Researcher: The surface this minibinder covers on FK506-binding protein 6 combines hydrophobic patches on its strands with charged and proline-rich loops.

The target is: GEGDDAPGQSLYERLSQRMLDISGDRGVLKDVIREGAGDLVAPDASVLVKYSGYLEHMDRPFDSNYFRKTPRLMKLGEDITLWGMELGLLSMRRGELARFLFKPNYAYGTLGCPPLIPPNTTVLFEIELLDFLD

The starting binder, our first baseline, is: MKKKLSEKAQLKRFLQLAYEYALAYGDDDDAIDFLTRILLRFASKEEKEMLRRHYGDEVERYFRR

Modelled complex:
């Protein structure tokens, strides 16, 4: 078929071909790893999450609370986080584990976050929604 | 733009930003633990109960001074 395994495609380019566009402009792509249950997270919910963020060329996450075992609690719509993170969480159900690609404008933008995150960088996040309160 | 934040909410947002930058710059675990303690002091009773369900009694260290 067309659009098949062209030589030289990056890993993220290959992953993106199988992922669901949840932003409407392919800026946030989603792949469900383990389905959750119940209703979608409410827009103003307090969410409890576990996550790991990755750069394409790195084996270890640049950020993760799995290894640190620190809780990450945030209130959607109020607390500061990446736009991609907020959109991703709004697509999830309690107990869901999903993988996301965030284009720069949904992540760290044209400036990046030196020295760890270069400018104009697509990042991968694995996010587990442990629970939420609305 | 539309919503005016109270001083407490503004402080929480500032601390949240500091937390995100500390995480992004790979700061040491002590700094992240400290910011986590401060931020979790803003948690409601219901949010603390949710934290206890998922993290057990060890999370209590974040609720004390």
């Amino acid at each position: 078929g067309e659009g098949d395994d062209a030589p030289g495609q990056s890993l993220y380019e290959r992953l993106s071909q199988r992922m669901l566009d949840i932003s409407g402009d392919r800026g946030v792509l989603k792949d469900v790893i383990r389905e959750g249950a119940g209703d979608l997270v409410a827009p103003d919910a307090s969410v409890l999450v576990k996550y790991s963020g990755y750069l394409e060329h790195m084996d270890r996450p640049f950020d993760s609370n799995y290894f640190r075992k620190t809780p990450r609690l945030m209130k959607l719509g109020e607390d500061i986080t990446l736009w991609g993170m907020e959109l991703g969480l709004l697509s999830m159900r309690r107990g869901e584990l999903a993988r996301f690609l965030f284009k720069p404008n949904y992540a760290y933008g044209t400036l990046g976050c030196p020295p760890l995150i270069p400018p104009n960088t697509t990042v991968l996040f694995e996010i587990e929604l442990l629970d939420f309160l609305d | 733009m539309k919503k005016k934040l109270s001083e407490k909410a503004q402080l929480k947002r500032f601390l949240q930003l500091a937390y995100e930058y500390a995480l992004a710059y790979g700061d040491d675990d002590d700094a992240i633990d400290f910011l986590t303690r401060i931020l979790l002091r803003f948690a409601s009773k219901e949010e603390k109960e949710m934290l206890r369900r998922h993290y057990g009694d060890e999370v209590e260290r974040y609720f004390r001074r």

Modeller: The structures and binding effects are all model predictions, and experiments might show something different.

Researcher: Is the Lys3Asp/Leu40Phe variant a poorer binder than the baseline?

Modeller: No, it is predicted to be about equivalent, so the baseline stays. In helix 2, Phe40 covers the target's Pro71 and Leu73 as leucine does, suggesting either hydrophobic side chain serves. Loop position 3 has no lasting contact either way.

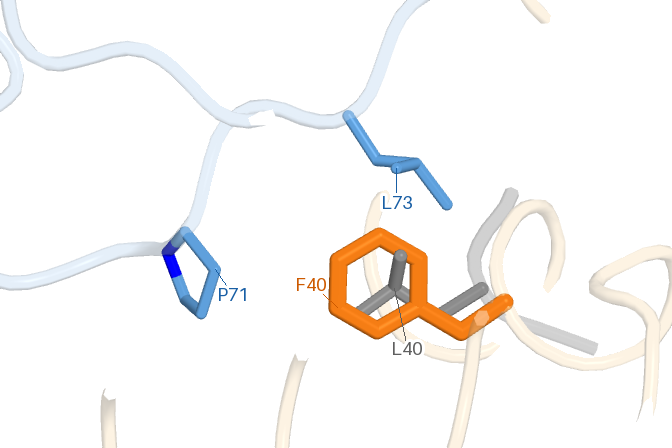
Leu40Phe is shown with the old side chain gray, the new one orange, and target Pro71 and Leu73 blue. These views use one predicted model apiece and draw its polar contacts as dashes; a bond that most other predictions lack is treated as absent in the text.

Researcher: True or false: Ala43Met would boost affinity.

Modeller: False; predicted affinity goes down. This loop alanine only grazes target Leu73, and with methionine the binder cannot be placed reliably. There may be little room here.

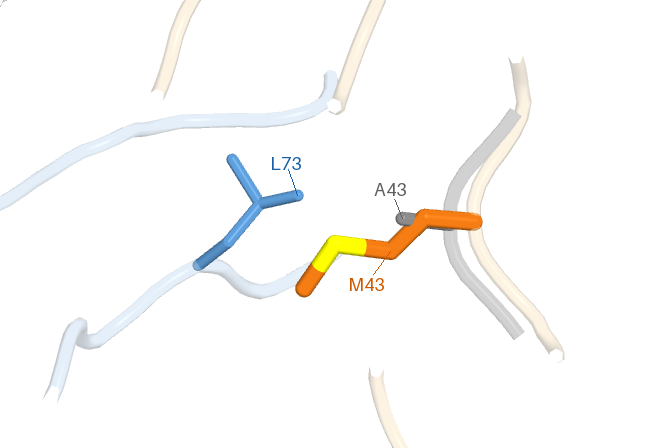
Ala43Met is shown beside target Leu73.

Researcher: Does Leu23His bring about stronger binding?

Modeller: No; modelled binding roughly matches the baseline, which stays. In helix 1, histidine keeps leucine's contact with target Asp63 and adds hydrogen bonds to Asp63 and Arg68. Binder Lys12 and Gln16 lose target Asp79, perhaps cancelling that gain.

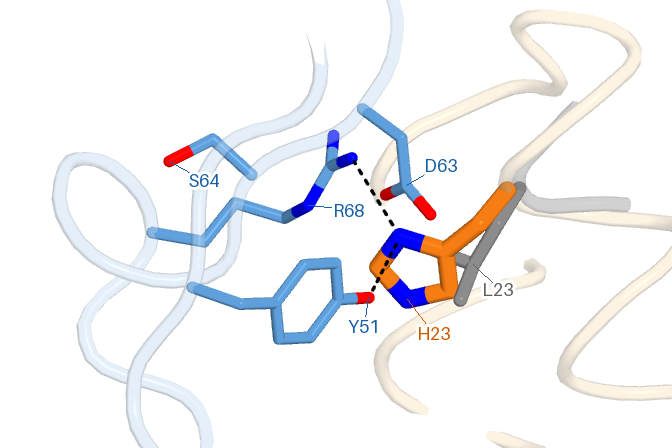
Leu23His is shown with target Tyr51, Asp63, Ser64 and Arg68.

Researcher: Is Glu47Asp a poorer binder?

Modeller: Yes, it is predicted to be poorer. This helix 3 residue keeps its hydrogen bond to target Ser46 and contact with Leu73, but loses Leu133, and the binder shifts. Aspartate, one carbon shorter, probably cannot span the site.

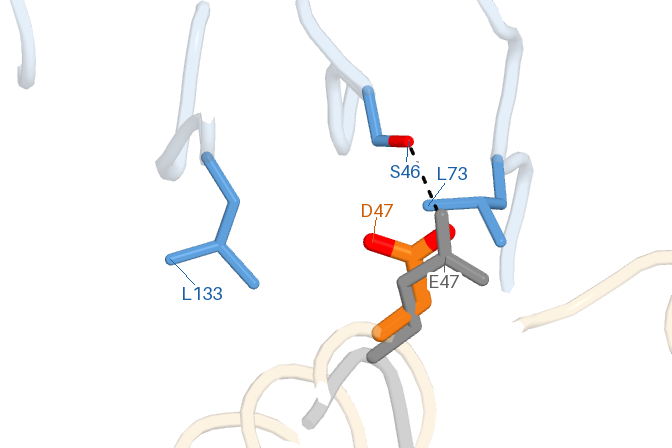
Glu47Asp is shown with target Ser46, Leu73 and Leu133.

Researcher: True or false: Lys3Asn/Arg53Pro would raise affinity.

Modeller: False; computed affinity falls. Position 3 remains unengaged, while Pro53 gives up arginine's salt bridge to target Asp131. Proline may also distort helix 3, though neither mutation is seen alone.

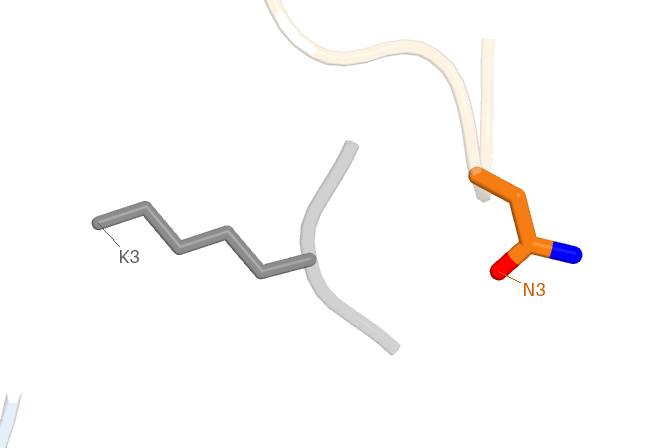
Lys3Asn is shown with the old binder laid onto the new pose and no target residue near enough to draw.

Researcher: Does Leu51Phe/His54Tyr strengthen binding?

Modeller: No, predicted binding weakens greatly, leaving no dependable pose. In the baseline, both helix 3 residues lean on target Leu48, with Leu51 also meeting target Pro71 and His54 hydrogen-bonding to target Asp131. Either larger side chain could crowd this patch.

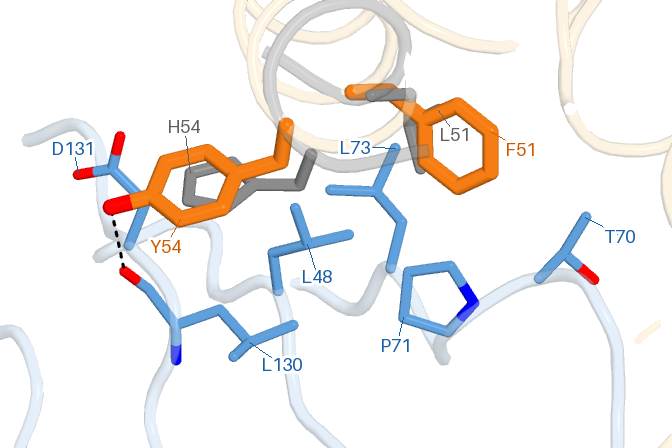
Leu51Phe/His54Tyr is shown with target Leu48, Thr70, Pro71, Leu73, Leu130 and Asp131.

Researcher: Is Glu20Thr a poorer binder?

Modeller: No, it is a better binder in the predictions and becomes the baseline. This helix 1 position trades a salt bridge with target Arg72 for close contact and a hydrogen bond with Asp63. A small, neutral hydroxyl group plausibly suits that acidic neighbour better than another carboxylate. Binder Gln16 also gains target Met74.

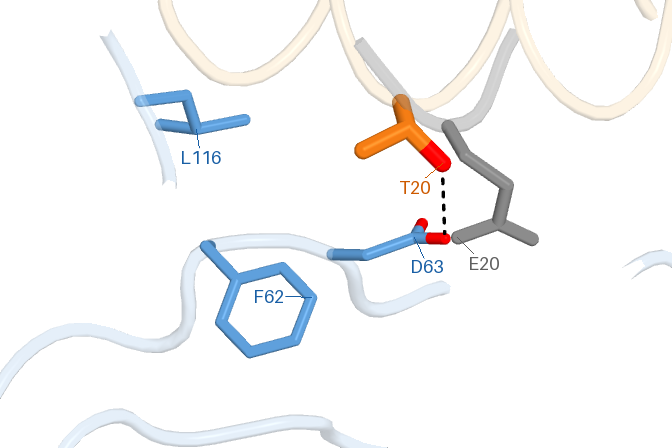
Glu20Thr is shown with target Phe62, Asp63 and Leu116, the old binder laid onto the new pose.

Researcher: True or false: Glu47Pro/Arg53Glu would improve affinity.

Modeller: False; expected affinity drops sharply, and the binder's placement becomes uncertain. Proline cannot make glutamate's hydrogen bond to target Ser46, and Glu53 puts a negative charge where arginine pairs with target Asp131. Either could be responsible.

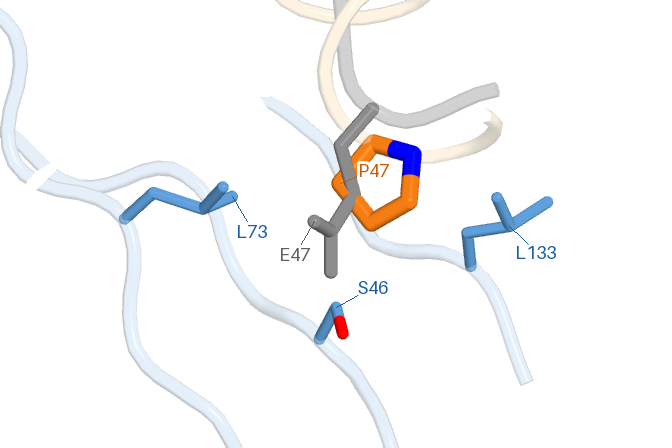
Glu47Pro is shown with target Ser46, Leu73 and Leu133.

Researcher: Does Tyr21Val/Glu47Ile give stronger binding?

Modeller: No, modelled binding is far weaker. In helix 1, Val21 loses tyrosine's contact with target Cys113 and its hydrogen bond to the Pro114 backbone. Ile47 retains target Leu73 but loses Ser46 and Leu133. Neither new side chain can hydrogen-bond, so both may contribute.

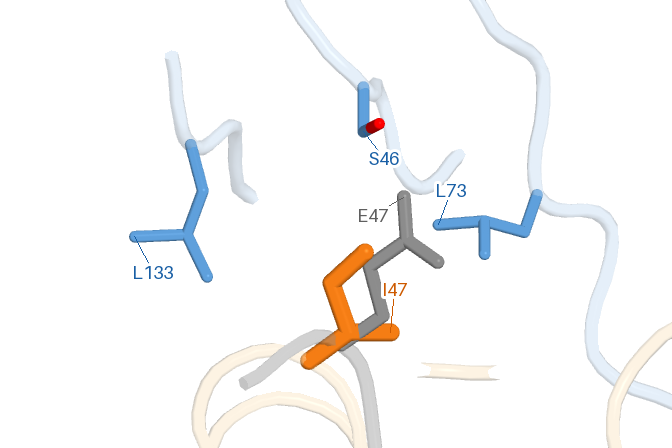
Glu47Ile is shown with target Ser46, Leu73 and Leu133.

Researcher: Is Gln16His/Tyr25Gln a poorer binder?

Modeller: No, it is predicted to bind better, and both helix 1 mutations join the baseline. His16 preserves glutamine's contacts with target Arg72 and Met74 and adds a hydrogen bond to Asp79. Gln25 gives up tyrosine's contact with target Pro115. Histidine can both donate and accept hydrogen bonds, which may help here, but the credit cannot be divided.

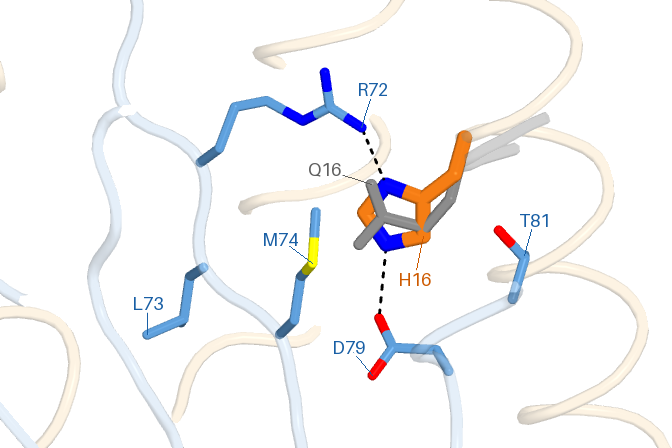
Gln16His is shown with target Arg72, Leu73, Met74, Asp79 and Thr81.

Researcher: True or false: Arg13Lys/Ala43Trp would boost affinity.

Modeller: False; predicted affinity falls steeply. In helix 1, Lys13 keeps target Asp79 but loses arginine's hold on Thr81 and the Glu78 backbone. Trp43 rests against target Leu73, while binder Leu40 and Met50 lose contacts, possibly displaced by its bulk.

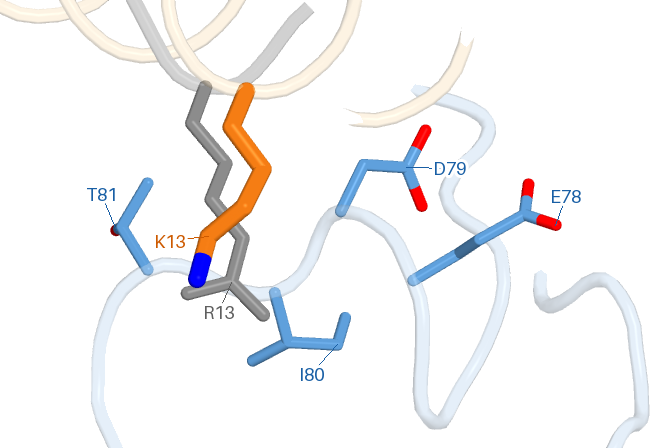
Arg13Lys is shown with target Glu78, Asp79, Ile80 and Thr81.

Researcher: Does Arg13Lys alone strengthen binding?

Modeller: No; computed binding stays about level, and Arg13 remains. Lysine, still positive, forms a salt bridge with target Asp79 and touches Ile80. That points to Trp43, alone or in combination, as the previous variant's problem.

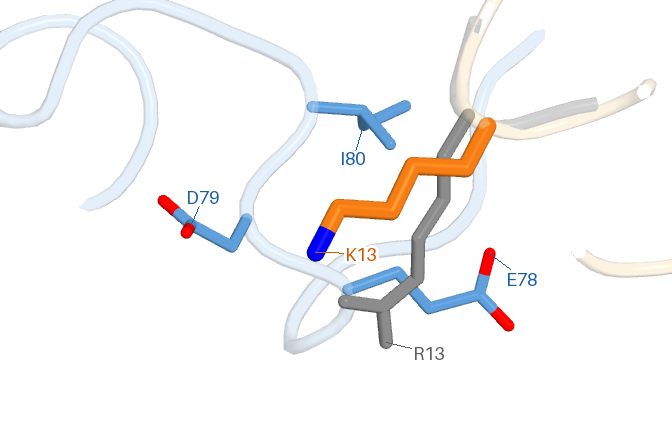
Arg13Lys is shown with target Glu78, Asp79 and Ile80, the old binder laid onto the new pose.

Researcher: Is Met50Tyr a poorer binder?

Modeller: Yes, far poorer by prediction, with no trustworthy placement. From helix 3, methionine nestles among target Leu48, Asp131, Phe132 and Leu133. A rigid ring probably cannot fit as that flexible chain does.

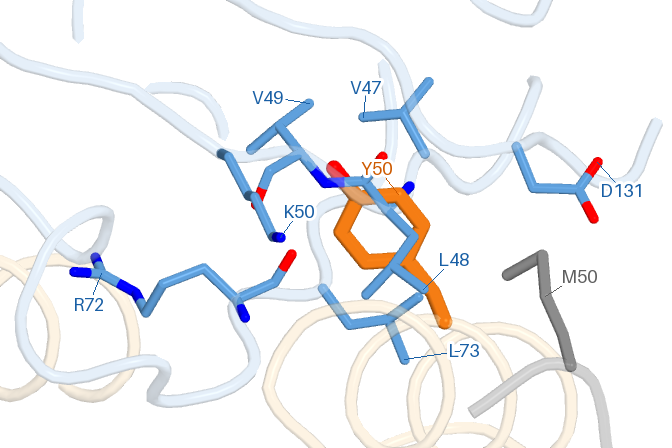
Met50Tyr is laid onto the earlier pose, with target Val47, Leu48, Val49, Lys50, Arg72, Leu73 and Asp131.

Researcher: True or false: Ile32Glu would raise affinity.

Modeller: False; modelled affinity drops a long way. In helix 2, isoleucine lies against target Arg68; glutamate adds a salt bridge there and a hydrogen bond to Thr70. Those gains do not explain the result, although binder Arg13 and His16 lose contacts elsewhere.

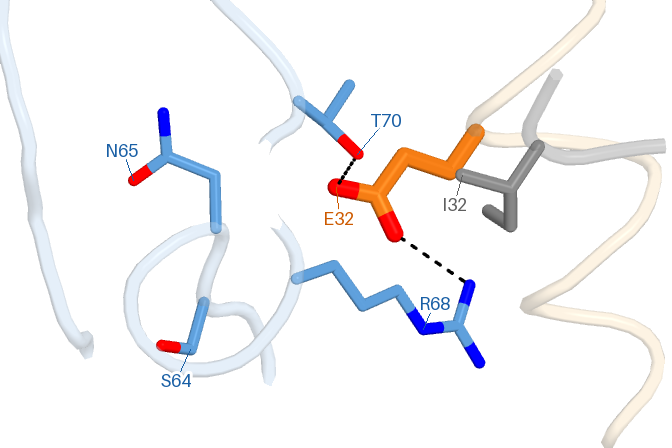
Ile32Glu is shown with target Ser64, Asn65, Arg68 and Thr70.

Researcher: Does Leu17Phe/Tyr55Pro bring stronger binding?

Modeller: No, predicted binding is much weaker and the pose unresolved. Baseline Leu17, in helix 1, only brushes target Cys113, whereas Tyr55 covers target Leu48, Pro71 and Leu130. Proline removes that ring and may disrupt helix 3, though Phe17 could also matter.

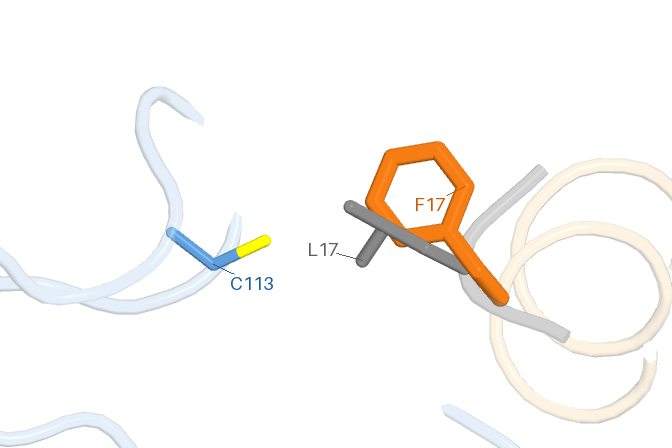
Leu17Phe is laid onto the earlier pose beside target Cys113.

Researcher: Is Thr20Asp/Lys48Arg a poorer binder?

Modeller: Yes, it is expected to be poorer. Asp20 leaves target Asp63 for a salt bridge with Arg72 and a hydrogen bond to Thr81. Binder position 48, in helix 3, makes no persistent contact either way. The resemblance to Glu20 suggests acids suit position 20 less well, though this pair does not isolate that.

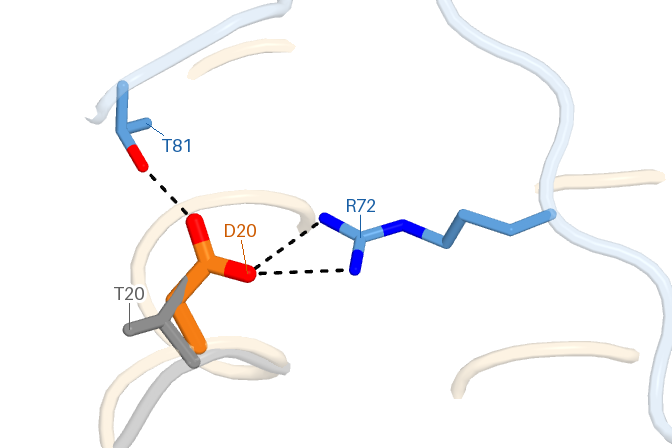
Thr20Asp is shown with target Arg72 and Thr81, the old binder laid onto the new pose.

Researcher: True or false: Ala43Lys would improve affinity.

Modeller: False; computed affinity plunges. Lysine reaches target Leu73 and pairs with Asp79, but binder His16 loses its hydrogen bond to that aspartate. As with methionine and tryptophan, size seems the likely trouble in this loop.

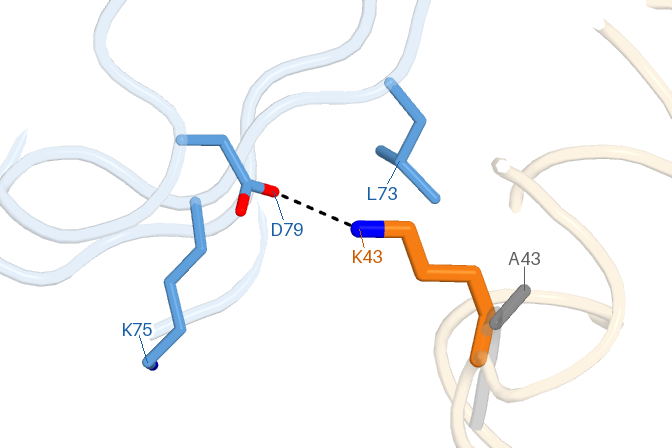
Ala43Lys is shown with target Leu73, Lys75 and Asp79.

Researcher: Does Leu23His strengthen binding on the present baseline?

Modeller: Yes, stronger binding is predicted, and the mutation is kept. Leucine here touches target Asp63, Ser64 and Arg68; histidine meets Pro61, Asp63 and Ser64 and hydrogen-bonds to the target's Phe62 backbone, which leucine's side chain cannot do. Since it makes little difference in the starting binder, the intervening helix 1 mutations probably position it differently.

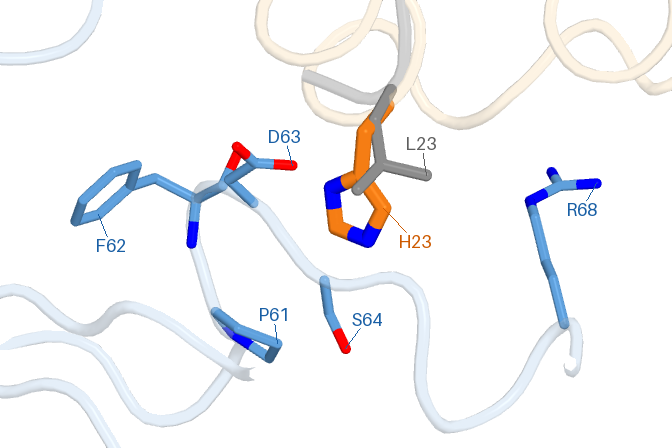
Leu23His is shown with target Pro61, Phe62, Asp63, Ser64 and Arg68.

Researcher: Which design is best overall?

Modeller: Gln16His/Glu20Thr/Leu23His/Tyr25Gln, which has a confidently modelled interface and is predicted to bind far better than the start.

Its sequence is: MKKKLSEKAQLKRFLHLAYTYAHAQGDDDDAIDFLTRILLRFASKEEKEMLRRHYGDEVERYFRR

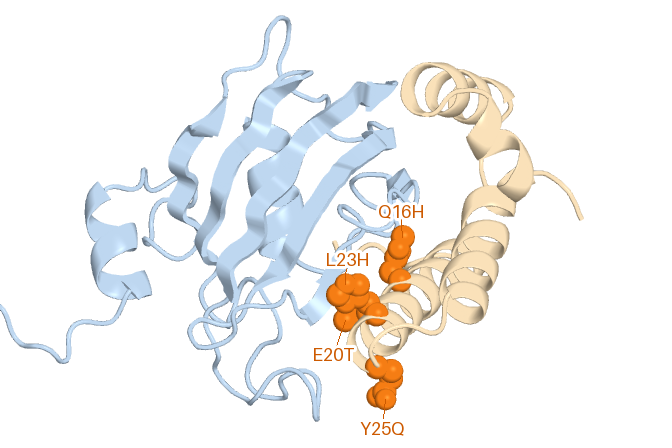
The final complex has the target pale blue, the binder pale orange, and side chains that differ from the start as orange spheres.

Researcher: What does this target want from a binder?

Modeller: The predictions favor a closely fitted helix 3, with flexible Met50, aliphatic Leu51 and the rings of His54 and Tyr55 around target Leu48. Beside them, a long Glu47 reaches target Ser46 and Leu133, and a positive Arg53 pairs with target Asp131.

On helix 1 they favor hydrogen bonding: His16, introduced together with Gln25, for target Arg72 and Asp79; a small, neutral Thr20 for target Asp63; and, in that setting, His23 for the target's Phe62 backbone. Binder position 13 accepts arginine or lysine, and position 40 leucine or phenylalanine.

They argue against enlarging binder Ala43, shortening Glu47, or placing tyrosine at 50 or glutamate at 32. Less certainly, they disfavor acids at 20 and prolines or added bulk on the contact face of helix 3. A new salt bridge is no assurance of better predicted binding when established contacts are lost along with it.